The target is the phosphocarrier protein HPr: MKTFQYEITDPIGIHARPAGQLVKTAKAFQSKVMVEYNGKQTEATRLMSVMGMGIRHGSVVTVTVEGPDEEAAAQQLQAFFRETL

The starting binder is a nanobody, numbered sequentially along its chain: DVQLVESGGGLVQPGGSLRLSCAASGFTISSYTTGWFRQAPGKEREFIGAIASGNTLRYYAVSEKGRFTISRDNSKNTLYLQMNSLRPEDTAVYYCAASDLSIIDSDPESWDYWGQGTLVTVSS

Predicted complex (target, then binder):
């Protein structure tokens, strides 16, 4: 299991385009990817749940990855957030 | 020279409480990811929980949620583990550990620095 925090820099937050990209990225892994914000959590593969979390500019989210490819998944997800959000 | 020294272990009765301390030297504790592991006799090191570098994010293994609290006192450069409602199965050597990564990892091999451990025995 690996977990990290990220502060959202996108001016809108996790809106439809970056949410769709996150879901696609998370589905490529064999690990379970969870996103947590403000006491709520969901799997990163669930587009409508991710969009419904209310994650906006300046939000700090917690990402947790657990599974057979968790090392690679965590590294790629950190890069995804840094590059896209 | 990075060093971690645990203290506060001992014998405690079931249902009791104990606070462990981990004094850090050679680095600023808030700049590192720091956490606690334990190793019961004949078992592998088990992740308890950690605090990530540079923030107040705390993460706990599911099995320990609600009984154990990790905290940090930056002015004393010390990490703490508060253990409540102790049970005989909590008997183990407790280790603090540090990593210079911002990620919290439950795999012991991902942690660079370790204390010597402090023994906690829970028995009537």

All structures and outcomes here are computed predictions, and none has been confirmed by experiment.

What is I103T, in the binder's CDR3 loop, likely to do to binding? The starting design cannot be placed reliably on HPr, so Ile103 has no contacts to describe. The substitution likely diminishes binding. The variant's placement is also uncertain, leaving the loss unexplained, and the starting design remains the baseline, the best design so far.

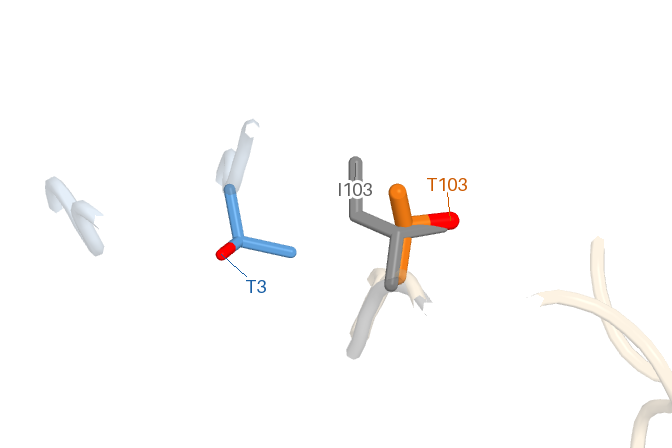
I103T is shown near target Thr3, with the old binder laid onto the new pose, the old side chain gray, the new one orange and target residues blue. Here and below, any dashes link polar atoms that lie close in one sampled model; the text counts only contacts that most of the models share.

Does Y59L, in CDR2, weaken or strengthen binding? With no contacts yet assignable to Tyr59, the prediction is that it weakens binding. The leucine variant has no dependable pose to show why, and it is dropped.

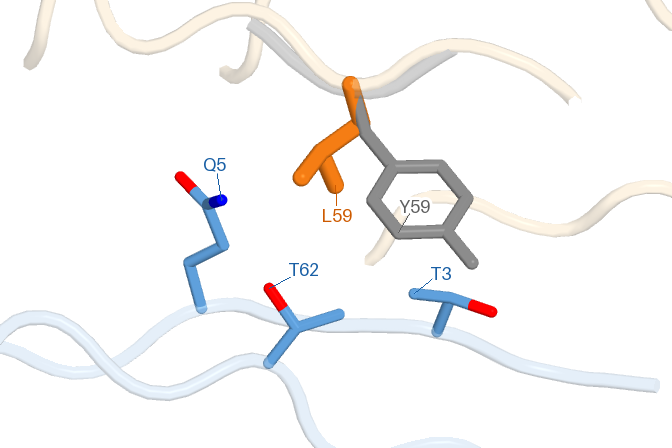
Y59L is shown with target Thr3, Gln5 and Thr62, the old binder overlaid on the new pose.

Is D105E, which lengthens an acidic CDR3 side chain whose partners are unknown, an improvement or a regression? It is a predicted regression. The complex stays too uncertain to suggest a cause, and Asp105 is retained.

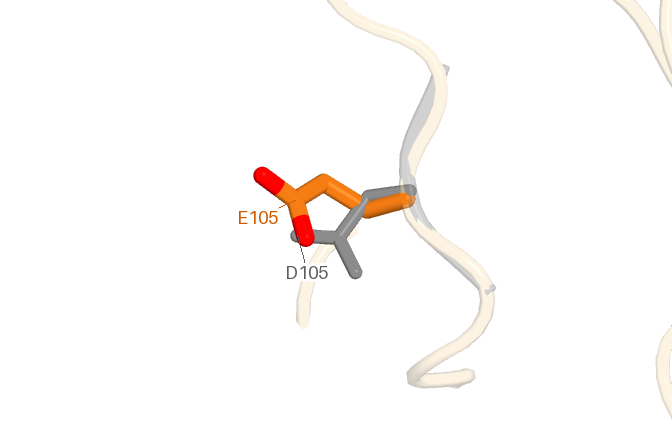
D105E is shown with the old binder overlaid on the new pose and no target residue close enough to draw.

Is L57F, at a CDR2 leucine with no established contacts, expected to increase affinity? Yes, an increase is expected, and this variant becomes the baseline. The binder now takes a defined position, with Phe57 lying against target Thr3, Phe4, Gln5 and Thr62. These are all strand residues, and a broad, flat ring probably covers their surface better than a branched leucine does.

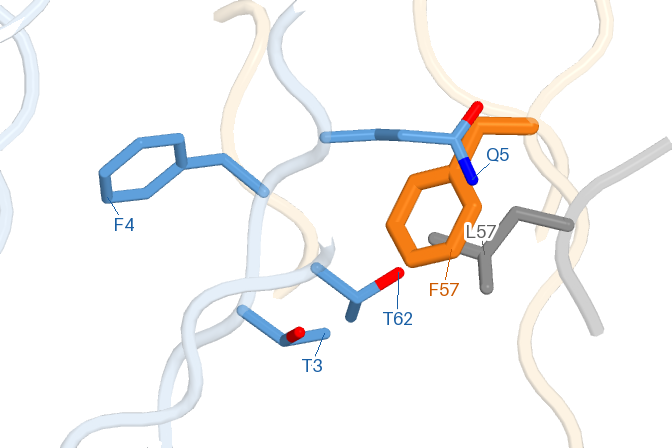
L57F is shown with target Thr3, Phe4, Gln5 and Thr62.

In CDR3, Ser102 hydrogen-bonds to Gln78 on a target helix. What is S102G likely to do to binding? Likely nothing, so the serine stays. Glycine makes no lasting contact and binder Ile103 loses its packing against Gln78, while binder Ser106 gains packing against target Met1. The gain may offset the losses.

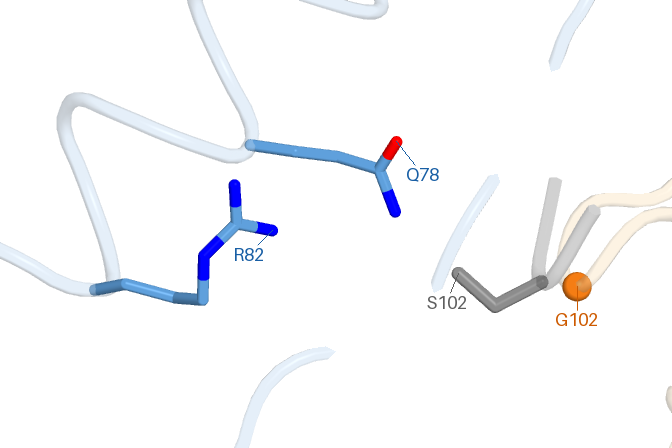
S102G is shown with target Gln78 and Arg82.

The binder's Asp105 rests against target Lys2 and forms a salt bridge with it, but also lies near the like charge of target Glu70. Does D105S weaken or strengthen binding? It greatly weakens predicted binding and is not kept. The variant can no longer be placed reliably, which suggests that this baseline depends on the salt bridge.

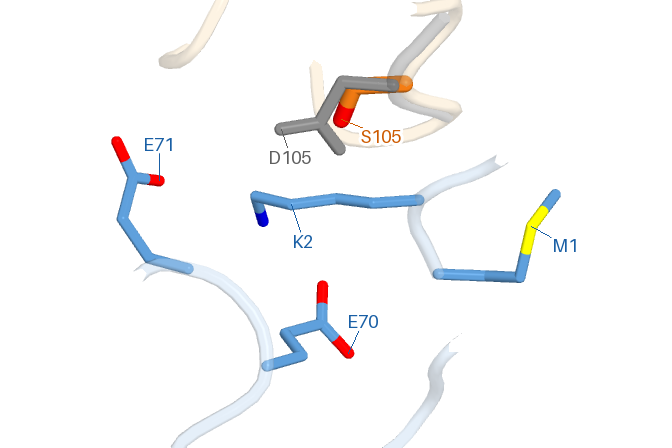
D105S is shown with target Met1, Lys2, Glu70 and Glu71, the variant overlaid on the earlier pose.

Glu109, in CDR3, has no stable contact with HPr. Is the E109S variant an improvement or a regression? Neither; it is predicted to perform on par, and the baseline stands. Serine also finds no steady partner, so the lost charge probably matters little to the interface.

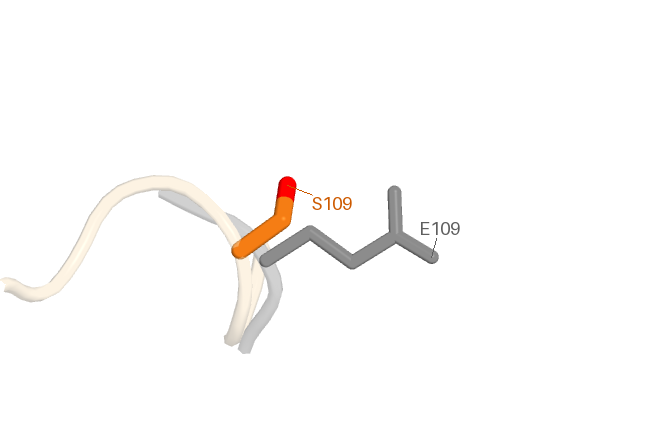
E109S is shown with no target residue near enough to draw.

Is D100R, a charge reversal at a CDR3 residue with no persistent target contact, expected to increase affinity? No; no change is expected, and Asp100 stays. Arginine does not engage HPr either, which may be why both charges are tolerated.

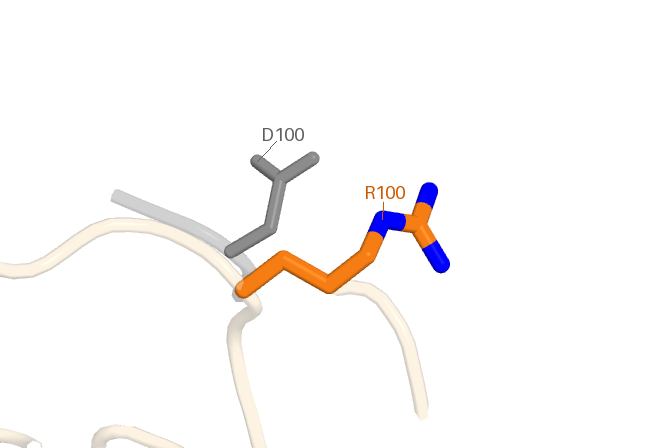
D100R is shown with no target residue in drawing range.

What is F57Q likely to do to binding, given that the binder's ring covers target Thr3, Phe4, Gln5 and Thr62? It likely diminishes binding sharply, and Phe57 is retained. The glutamine variant has no trustworthy pose. A flexible, polar amide is presumably a poor stand-in for a rigid, nonpolar ring on these strands.

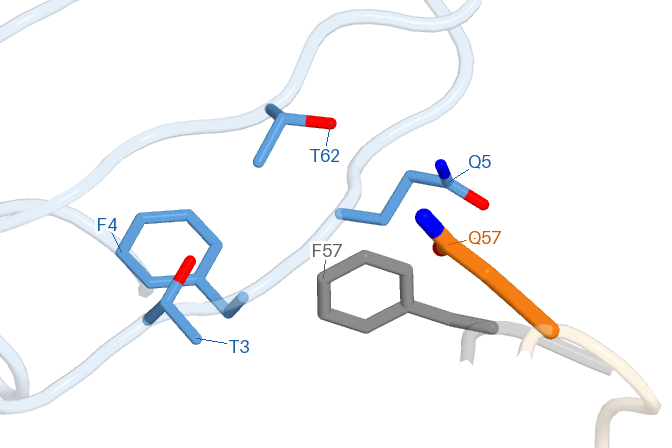
F57Q is shown with target Thr3, Phe4, Gln5 and Thr62, the variant overlaid on the earlier pose.

In the current baseline, CDR2's Tyr59 leans on target Met1 and Thr3. Does Y59M weaken or strengthen binding? Modelled binding weakens greatly, so the tyrosine stays. The binder's position becomes uncertain. Methionine is hydrophobic, but its slender chain may not reproduce the packing of an aromatic ring.

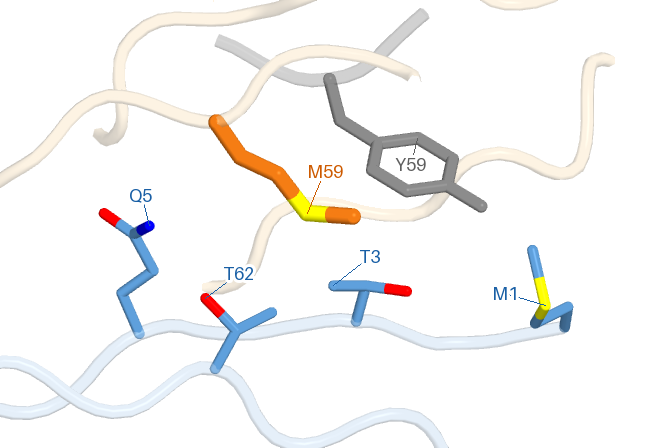
Y59M is shown with target Met1, Thr3, Gln5 and Thr62.

Is Y59L an improvement or a regression now that Phe57 is present and Tyr59 touches target Met1 and Thr3? It is a predicted regression, with no reliable pose, and is set aside. Both aliphatic replacements fall short of tyrosine, suggesting that hydrophobicity alone is not enough here.

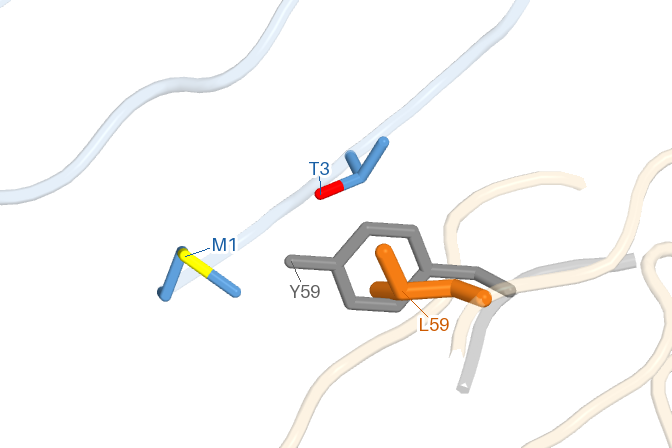
Y59L is shown with target Met1 and Thr3.

Is F57Y, which adds a hydroxyl to the ring lying on target Thr3, Phe4, Gln5 and Thr62, expected to increase affinity? No; a large decrease is expected, and the baseline is unchanged. The variant loses its defined placement. The hydroxyl may crowd the site or be buried without a partner, so the position appears to need a side chain that is both aromatic and nonpolar.

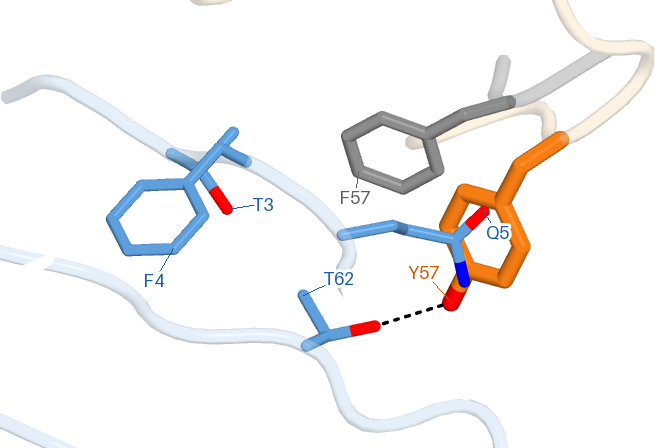
F57Y is shown with target Thr3, Phe4, Gln5 and Thr62.

The backbone of CDR3's Ser106 hydrogen-bonds to the backbone of target Met1. What is S106G likely to do to binding? It likely diminishes it severely, and the serine is kept. No dependable complex emerges. Glycine could in principle make the same bond, but its flexibility may loosen the loop conformation that presents it.

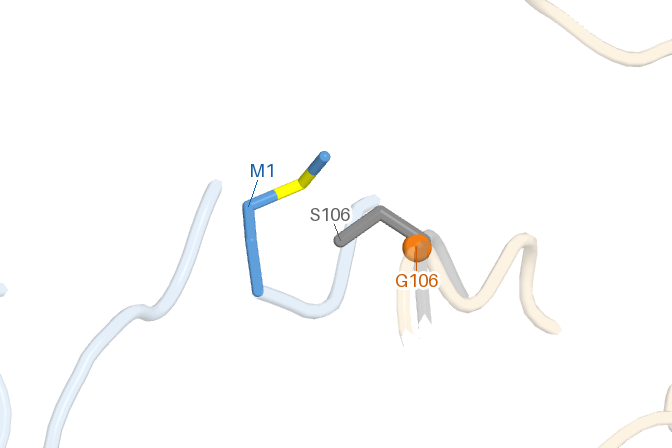
S106G is shown with target Met1.

Leu101, also in CDR3, makes no consistent contact with HPr. Does L101S weaken or strengthen binding? It strengthens predicted binding and joins L57F in the baseline. Ser101 has no steady target partner either, so contacts do not explain the gain. A small polar residue might favor a more suitable loop shape.

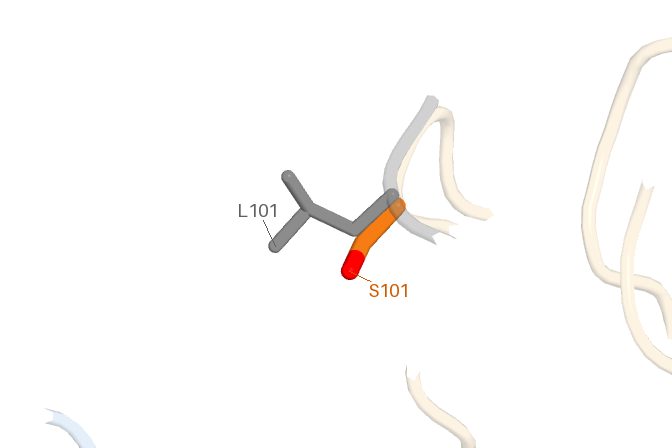
L101S is shown with no target residue close enough to draw.

With Ser101 in place, binder Asp105 still packs against target Lys2 and forms the salt bridge, close to target Glu70 and Glu71. Is D105S an improvement or a regression over this baseline? It is a predicted improvement and is carried forward. Ser105 keeps the packing and hydrogen-bonds to Lys2, plausibly holding the lysine without repelling the glutamates. The same substitution is strongly unfavorable alongside Leu101, so its effect depends on position 101, perhaps because Ser101 makes the loop less reliant on the salt bridge.

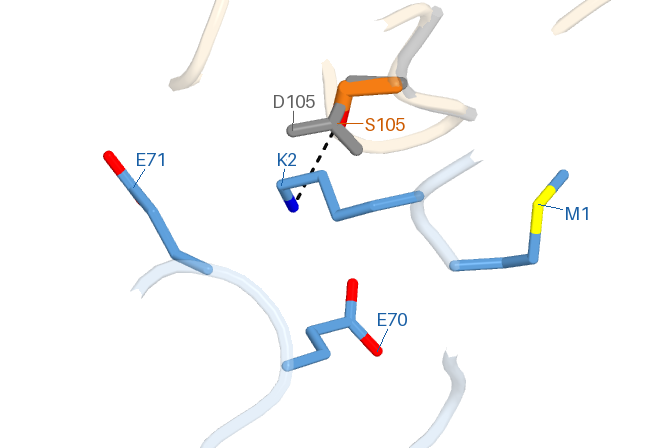
D105S is shown with target Met1, Lys2, Glu70 and Glu71.

Binder Asp100 still lacks a stable target contact. Is D100R expected to increase affinity in this setting? No; no change is expected, and it is not adopted. Arg100 finds no steady partner. Elsewhere, binder Asp107 gains a salt bridge to target Lys2 but also comes near target Glu70, an attraction and a repulsion that may cancel.

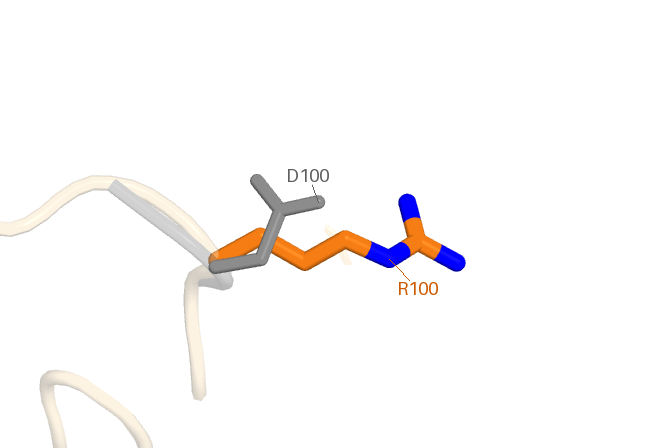
D100R is shown with no target residue near enough to include.

The best design combines L57F, L101S and D105S: DVQLVESGGGLVQPGGSLRLSCAASGFTISSYTTGWFRQAPGKEREFIGAIASGNTFRYYAVSEKGRFTISRDNSKNTLYLQMNSLRPEDTAVYYCAASDSSIISSDPESWDYWGQGTLVTVSS

It is predicted to bind far better than the starting design, although its modelled interface carries only moderate confidence.

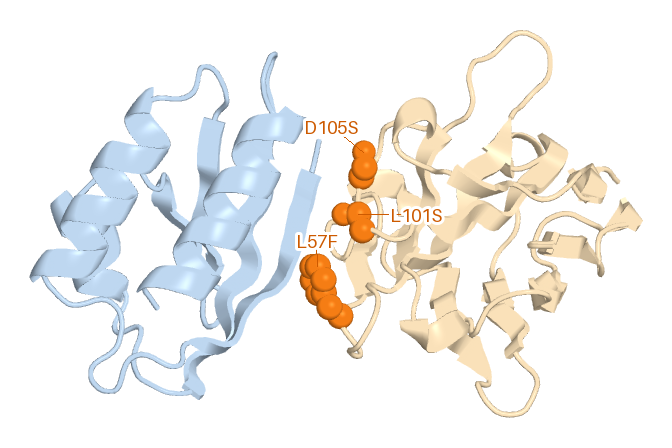
The whole final complex is shown with HPr pale blue, the binder pale orange and the side chains that differ from the start as orange spheres.

The predictions favor a binder that grips HPr's N-terminal strand with both CDR2 and CDR3. In CDR2, they favor phenylalanine at 57, against target Thr3, Phe4, Gln5 and Thr62, and tyrosine at 59, against Met1 and Thr3. In CDR3, Ile104 and Ser106 pair backbone to backbone with target Thr3 and Met1, respectively, while the hydrophobic Ile103 spans target Lys2 and Phe4 and the helix residues Ala74, Gln75 and Gln78. A small, neutral hydrogen-bonding residue at 105 suits target Lys2 and the nearby glutamates, provided the binder also has Ser101. Binder Ser102 hydrogen-bonds to target Gln78 and Arg82, though glycine is tolerated there in an earlier baseline, and the charge changes tried at 100 and 109 make little difference.

The predictions argue against leucine, glutamine or tyrosine at 57, leucine or methionine at 59, glycine at 106, and serine at 105 while Leu101 remains. Threonine at 103 and glutamate at 105 are also disfavored, though the evidence comes only from the poorly defined starting complex.